Client: The target is a YchJ-like middle NTF2-like domain-containing protein from Gammaproteobacteria. Every effect we discuss comes from comparing how a structure prediction model rates the interfaces, so structures and outcomes alike are computed, not measured.
Target sequence: MLKEVYCPCTQERLYHNCCQPYHNYTKRPNSAEQLMRSRYSAYALNLIDYIIKTWDPSTCPHFSTNKTHNTQWVKLIINRSWENKATHEAFVDFDAFYEQEGQMHRMHEISRFTKKDGGWLYLDGKVS
Starting binder, a 64-residue minibinder: LIEEIKKVLKKLPPEIAKEAIKMFREQFPNLKEGEKGLKKLLRFLNFYFIFYINGLKFEYFFNQ

In silico complex, binder last:
Amino acid sequence: MLKEVYCPCTQERLYHNCCQPYHNYTKRPNSAEQLMRSRYSAYALNLIDYIIKTWDPSTCPHFSTNKTHNTQWVKLIINRSWENKATHEAFVDFDAFYEQEGQMHRMHEISRFTKKDGGWLYLDGKVS
Amino acid sequence: LIEEIKKVLKKLPPEIAKEAIKMFREQFPNLKEGEKGLKKLLRFLNFYFIFYINGLKFEYFFNQ
Repeated sequence: MLKEVYCPCTQERLYHNCCQPYHNYTKRPNSAEQLMRSRYSAYALNLIDYIIKTWDPSTCPHFSTNKTHNTQWVKLIINRSWENKATHEAFVDFDAFYEQEGQMHRMHEISRFTKKDGGWLYLDGKVS
Repeated sequence: LIEEIKKVLKKLPPEIAKEAIKMFREQFPNLKEGEKGLKKLLRFLNFYFIFYINGLKFEYFFNQ
């Protein structure tokens, strides 16, 4: 039973009330921000099928699902999100923090998303 | 664009950055230099970095 674990994307809400409904496909994200949070949680929980299924096929690379190492994702901060209605794209600016070899690291990304058939899909991102 | 590519490469250990460039060149041996080529490289490097962080092995962009 994993009902009592906190969701990686907030560390404050229980998983079953946060991202689990997206990961088990009983709900669809309503916004790029919700999708981004669910993908962050999926990376943290090694739910690679969810990452692939929420990735636009036109931009999704081929990669091995066999992990060479595990990374502990510690914290997610969403700085802002916005839409470009002319292109039907949305963007999420966030900082994600992870631990490797006892050291804390920060990844910043502006992720880009598109909406197709009423669902959001990840396109790509600019990492800094 | 070139500055964005340099920033991503600096986030990778030097050996890993060299591997990423080598893999990109092997997958796109005929890719012309220019804005389209640099944009493709930047997208590749961003994905490579994300996969490196997560311990996922980047394979290939076949037919894309």

Client: The first trial makes two substitutions in the binder, isoleucine 53 to leucine and glycine 55 to threonine. Rank the variant against the reference: which is predicted to bind more strongly?

Consultant: The reference is, so it stays. Ile53, in helix 3, packs on the target's Trp73, Tyr98 and Met107, while its backbone bonds to His69, Thr71 and Gln100. Gly55, in the loop just after, pairs backbone to backbone with Thr68. The variant has no reliable modelled pose, so its new contacts can't be read. Threonine's added bulk at a glycine site may be a problem, but the leucine could equally be responsible.

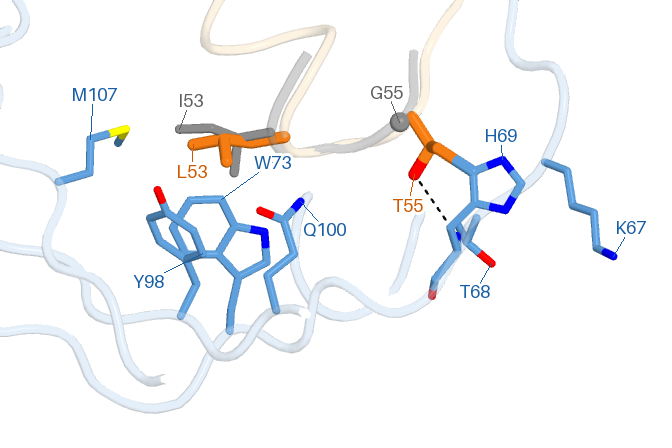
Isoleucine 53 to leucine and glycine 55 to threonine, with old side chains gray, new ones orange, and target residues including Thr68, Trp73 and Met107 blue. Dashes in these pictures mark polar contacts in a single prediction; only those that persist from model to model count as bonds in the text.

Client: Next, asparagine 54 to valine with phenylalanine 58 to isoleucine. Does the pair improve complementarity with the target?

Consultant: Yes, predicted binding improves, and both substitutions carry forward. Residue 54 ends helix 3 beside the target's Tyr43 and Trp73. Asparagine packs on both and hydrogen-bonds to Trp73; valine gives up that bond but keeps the packing and the backbone bond to Lys67. Ile58, in the loop, still packs on Pro61. A likely reason is that apolar valine suits the aromatic neighbours better than a polar amide, though the trial doesn't separate the two changes.

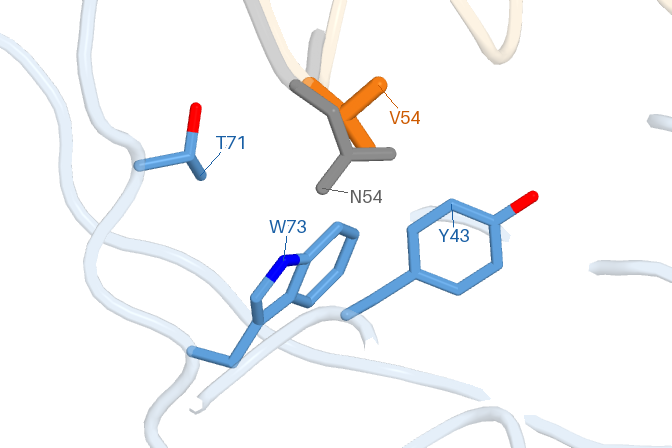
Asparagine 54 to valine, beside the target's Tyr43, Thr71 and Trp73.

Client: Now valine 54 to tyrosine and glycine 55 to serine. Would you estimate that this strengthens, weakens or preserves binding?

Consultant: Weakens it, by a wide margin in this estimate, so the reference keeps Val54 and Gly55. In the reference, Val54 packs on Tyr43 and Trp73, and Gly55 pairs with the backbone of Thr68. With both replaced, the model finds no dependable way to dock the binder. Both new side chains are larger than the old ones, and the space may not allow it; which one does the harm is unresolved.

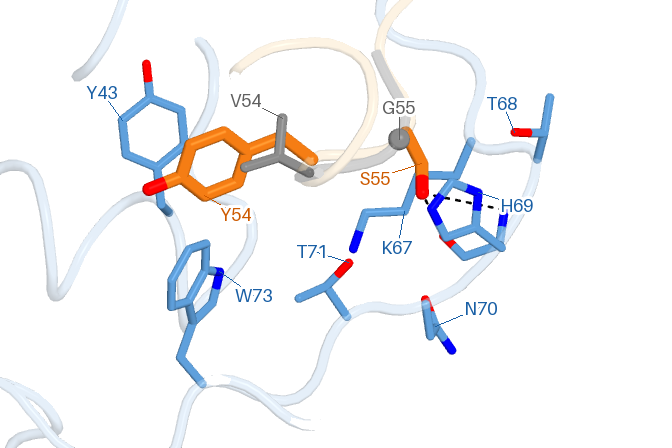
Valine 54 to tyrosine and glycine 55 to serine, near the target's Tyr43, Lys67, Thr68 and Trp73.

Client: This trial goes to helix 1 and the far end of the loop: lysine 11 to phenylalanine, phenylalanine 61 to methionine. Does predicted binding rise?

Consultant: Yes, it rises, and both substitutions join the reference. The Lys11 side chain hydrogen-bonds to the backbone of the target's Ser128. Phe11 loses that bond but packs on Val127 as well as Ser128. Met61 packs on Pro61, as phenylalanine did. The gain plausibly comes from setting an apolar ring against Val127, but the methionine may contribute too.

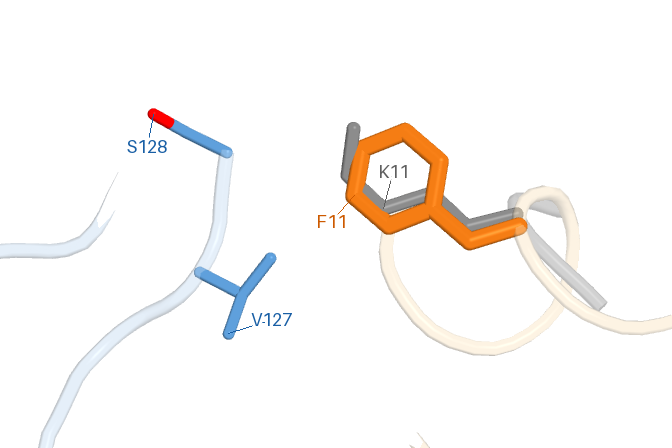
Lysine 11 to phenylalanine, facing the target's Val127 and Ser128.

Client: In helix 3, asparagine 46 to glutamine and tyrosine 52 to methionine. Is it true that binding would be left unaffected?

Consultant: No, predicted binding would drop sharply, and the reference stands. The Asn46 side chain hydrogen-bonds to the backbone of Gly125 and Val127, and the residue packs on Val127. Tyr52 contributes only a backbone bond to His69. The variant yields no trustworthy pose. Glutamine has the same amide on a longer chain, which may not fit those two bonds, but the methionine can't be cleared.

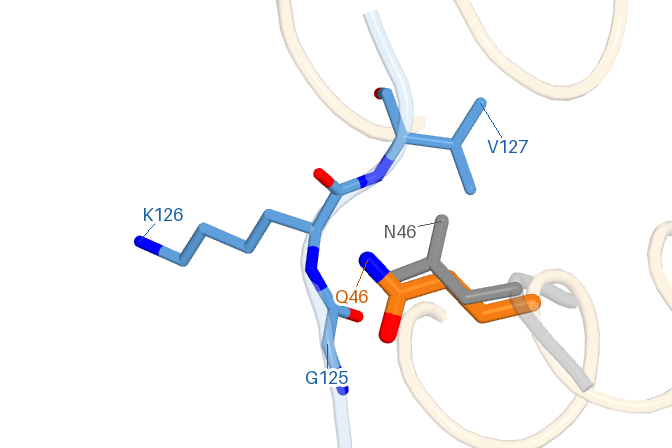
Asparagine 46 to glutamine, laid onto the reference's pose, with the target's Gly125, Lys126 and Val127.

Client: Then asparagine 46 to arginine, with isoleucine 53 to leucine. Which ranks higher for predicted binding, variant or reference?

Consultant: The reference, by a large margin; neither substitution is kept. This time the variant does have a readable pose. Arg46 loses both hydrogen bonds and packs instead on Lys126, which puts two positive charges together, a plausible source of trouble. Leu53 keeps its backbone bonds to His69 and Thr71 but loses the one to Gln100 and the packing on Met107. Either change could account for the drop.

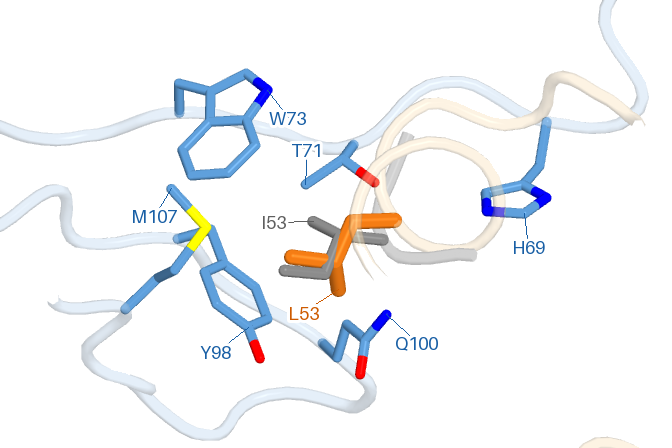
Isoleucine 53 to leucine, among the target's His69, Trp73, Tyr98 and Met107.

Client: A triple: phenylalanine 49 to tyrosine, lysine 57 to glutamate, tyrosine 60 to aspartate. Does it improve complementarity?

Consultant: Yes, predicted binding improves greatly, and all three carry forward. Tyr49, in helix 3, still packs on Val127. In the loop, Glu57 keeps its backbone pairing with Ser64 and adds packing on Thr68. Asp60 keeps its backbone pairing, side-chain hydrogen bond and packing with the target's His62. Nearby, the side chains of Asn63 and Gln64 gain bonds to the backbone of Pro57, Cys60 and Thr59. Acidic aspartate may suit His62 well, but the credit belongs to the set.

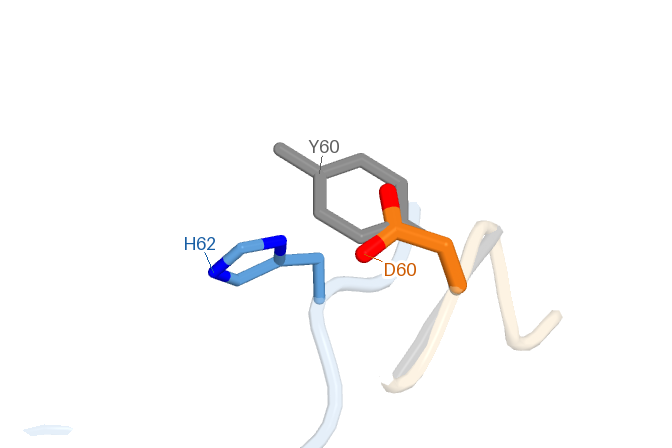
Tyrosine 60 to aspartate, next to the target's His62.

Client: With that as the reference, phenylalanine 11 to tyrosine and methionine 61 to glycine. Strengthens, weakens or preserves?

Consultant: Weakens, and heavily, by this estimate; Phe11 and Met61 stay. Tyr11 still packs on Val127 and Ser128, and its side chain even adds a hydrogen bond to the backbone of Ser128. Gly61 has almost no contact left with Pro61, and Ile58 loses its packing there as well. The missing side chain at 61 is the likelier cause, although the tyrosine was not tried alone.

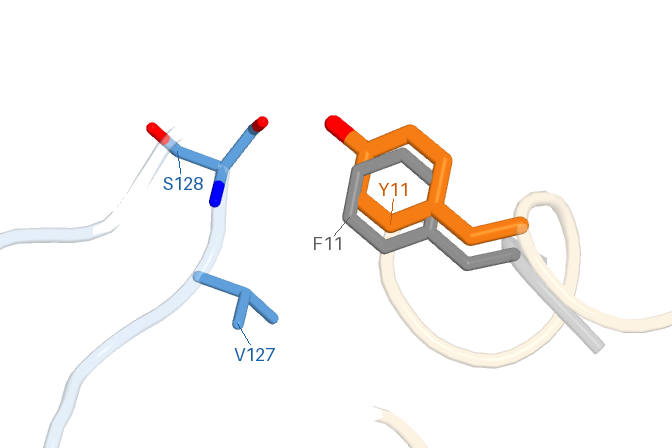
Phenylalanine 11 to tyrosine, against the target's Val127 and Ser128.

Client: Isoleucine 53 to leucine once more, now with methionine 61 to tyrosine. Does predicted binding rise?

Consultant: No, it falls a long way, and the reference is unchanged. Yet Leu53 keeps every listed contact of Ile53: the backbone bonds to His69 and Thr71, and the packing on Trp73, Tyr98 and Met107. Tyr61 still packs on Pro61. Elsewhere, Val54 loses its backbone bond to Lys67 and Phe47 its packing on Tyr122. These contacts don't really explain so large a drop.

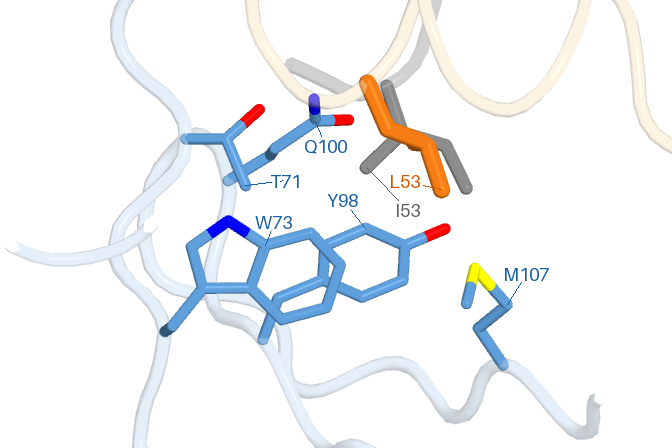
Isoleucine 53 to leucine, with the target's Thr71, Trp73, Tyr98 and Met107.

Client: What about isoleucine 53 to tyrosine with glutamate 57 to aspartate? Is it true that binding would be unaffected?

Consultant: No, predicted binding would drop steeply, so both residues remain as they were. Ile53 sits against Trp73, Tyr98 and Met107; Glu57 pairs with the backbone of Ser64 and packs on Thr68. The variant's docking is too uncertain to show what replaces those contacts. Tyrosine is bulkier and more polar than isoleucine, a plausible mismatch, whereas aspartate keeps the charge on a shorter side chain. The two effects remain tangled.

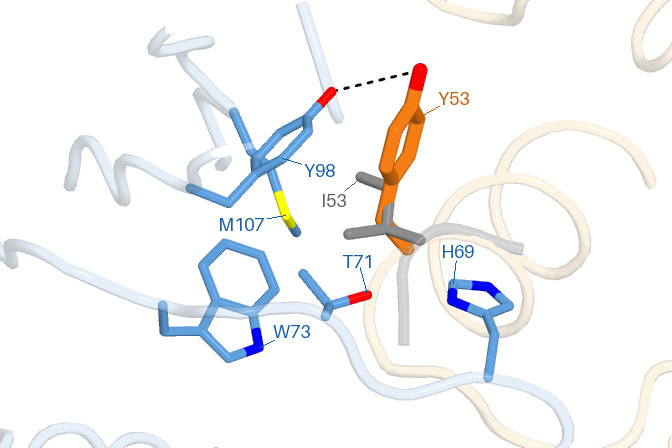
Isoleucine 53 to tyrosine, near the target's His69, Trp73, Tyr98 and Met107.

Client: Another triple: valine 8 to serine, leucine 56 to isoleucine, aspartate 60 to methionine. Which is predicted to bind more strongly, this or the reference?

Consultant: The reference, by far, and it is retained. Ser8, in helix 1, nearly loses touch with Val127, where valine packed. Ile56 still packs on Phe63 and picks up Ile48, but leaves Thr65 and Lys67. Met60 loses both the backbone pairing and the side-chain bond to His62. Methionine can't replace aspartate's charged, hydrogen-bonding group, which may matter most, but all three positions lose something.

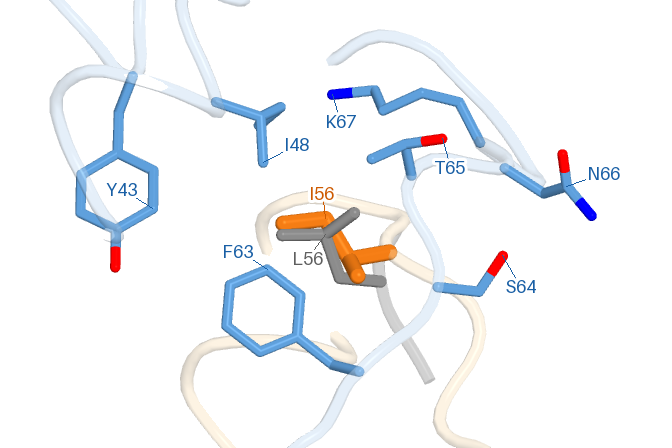
Leucine 56 to isoleucine, around the target's Ile48, Phe63, Thr65 and Lys67.

Client: Staying in the loop: leucine 56 to tyrosine and glutamine 64 to tyrosine. Is complementarity improved?

Consultant: No, predicted binding worsens markedly; Leu56 and Gln64 stay. Tyr56 looks good on paper: it keeps Phe63, Thr65 and Lys67, adds Ile48, and hydrogen-bonds to the target's Asn46. Tyr64, however, loses the side-chain bond to the backbone of Thr59 and the packing there, leaving only a faint contact with Ser58. The loss at 64 fits the result better, but that is an inference, not a separate test.

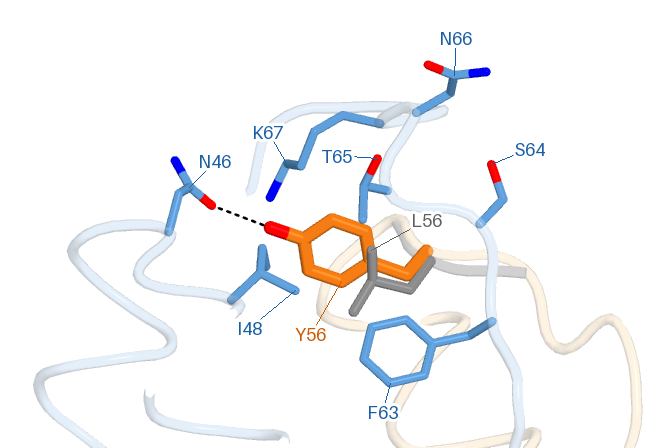
Leucine 56 to tyrosine, near the target's Asn46, Ile48, Phe63 and Lys67.

Client: Phenylalanine 47 to tryptophan, glutamate 59 to methionine and aspartate 60 to glycine. What is your best estimate: stronger, weaker or the same?

Consultant: Much weaker, by this estimate, and none of the three is adopted. Phe47, in helix 3, packs on Trp55, Pro61, Tyr122 and Asp124. Glu59 and Asp60 both pair with the backbone of His62, and Asp60 adds its side-chain bond. The model can't place the variant with confidence. Tryptophan may be too large for the Phe47 site, and glycine has no side chain to bond His62, but the shares can't be divided.

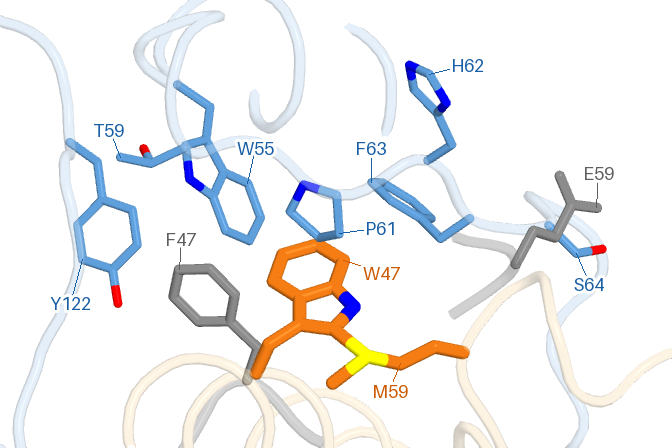
Phenylalanine 47 to tryptophan and glutamate 59 to methionine, laid onto the reference's pose, with the target's Trp55, Pro61, Phe63 and Tyr122.

Client: Now glutamate 4 to serine, glutamate 57 to asparagine and aspartate 60 to serine. Does predicted binding rise?

Consultant: No, it falls severely, and the acidic residues stay. Glu4, in helix 1, forms a salt bridge with the target's Lys126; Glu57 packs on Thr68; Asp60 hydrogen-bonds to His62. Again no clear pose emerges. The variant removes three negative charges, one of them paired with a lysine, which may explain the loss, though not which position matters most.

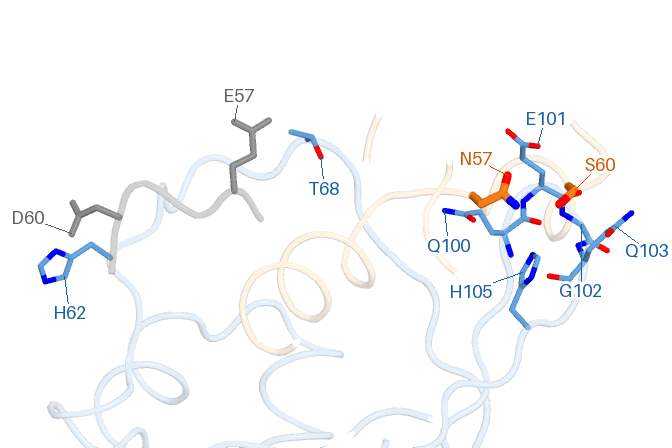
Aspartate 60 to serine and glutamate 57 to asparagine, laid onto the reference's pose, with the target's His62 and Thr68.

Client: Phenylalanine 47 to methionine with glutamate 57 to isoleucine. Would that leave binding essentially unaffected?

Consultant: No, a large drop is predicted, and the reference holds. Phe47's ring lies among Trp55, Pro61, Tyr122 and Asp124, while Glu57 packs on Thr68. The variant has no well-defined pose to compare. Methionine is apolar but lacks an aromatic ring, and isoleucine lacks glutamate's charge; either loss could matter.

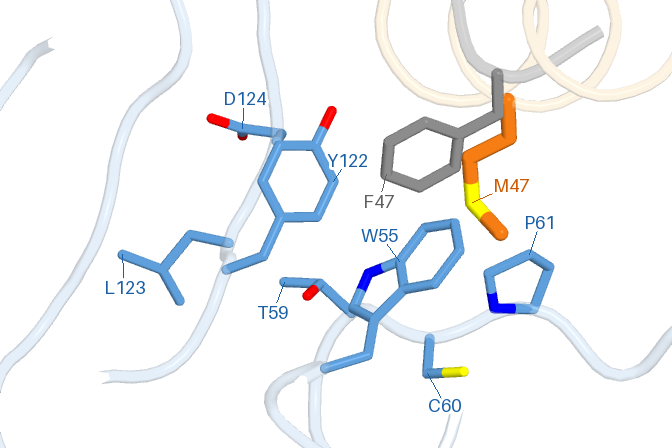
Phenylalanine 47 to methionine, laid onto the reference's pose, with the target's Trp55, Pro61, Tyr122 and Asp124.

Client: And arginine 43 to histidine with phenylalanine 47 to tyrosine: which ranks higher?

Consultant: The reference, by a large predicted margin. Arg43, in helix 3, forms a salt bridge with Asp124 despite sitting near the target's like-charged Arg112. His43 loses the salt bridge and hardly contacts Asp124. Tyr47 keeps Trp55, Pro61 and Asp124 and gains side-chain bonds to the backbone of Thr59 and Leu123, but loses Tyr122. The broken salt bridge is the plainer explanation, with tyrosine's part unsettled.

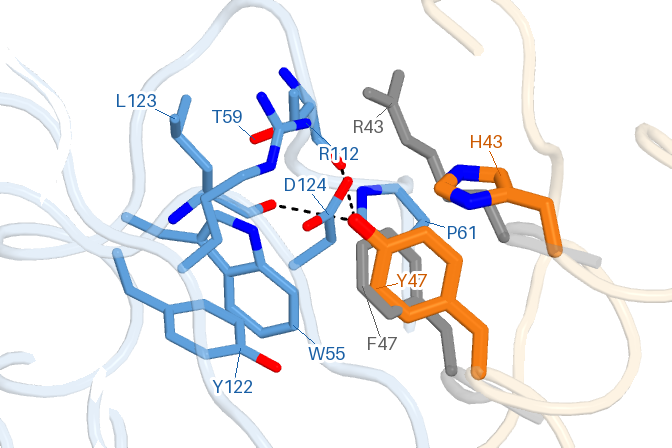
Phenylalanine 47 to tyrosine and arginine 43 to histidine, near the target's Trp55, Arg112, Tyr122 and Asp124.

Client: Where does that leave the best design?

Consultant: It is the reference set by the triple at 49, 57 and 60, together with the earlier changes at 11, 54, 58 and 61. It is predicted to bind far better than the start.
Final binder: LIEEIKKVLKFLPPEIAKEAIKMFREQFPNLKEGEKGLKKLLRFLNFYYIFYIVGLEIEDMFNQ

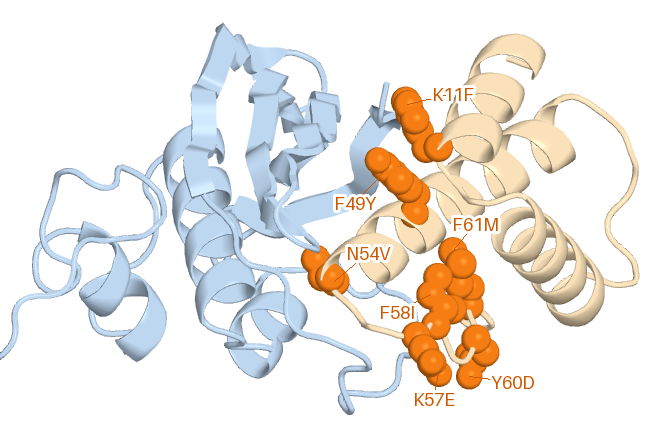
The whole final complex, target pale blue and binder pale orange, with side chains that differ from the start as orange spheres.

Client: So what does this target want from a binder?

Consultant: The predictions favor an apolar core from helix 3. Keep Ile53 against Trp73, Tyr98 and Met107; leucine and tyrosine both appear only in losing combinations. Keep Phe47 by Trp55 and Pro61, since tryptophan, methionine and tyrosine all fare badly in company. Small, apolar Val54 suits Tyr43 and Trp73, and Gly55 is best left without a side chain.

Around that core, they favor Asn46 for the backbone of Gly125 and Val127, Arg43 for Asp124, and Glu4 for Lys126. Helix 1 should offer apolar Val8 and Phe11 to Val127. In the loop, keep Leu56 by Phe63, Glu57 by Thr68, Asp60 for His62, Met61 on Pro61 and Gln64 for the backbone of Thr59.

Avoid extra bulk at 54 and 55, longer side chains at 46, and loss of the acidic group at 60. Don't trust added contacts alone: several losing variants gained some. And because every trial combined substitutions, each of these is a lead to test singly, not a settled rule.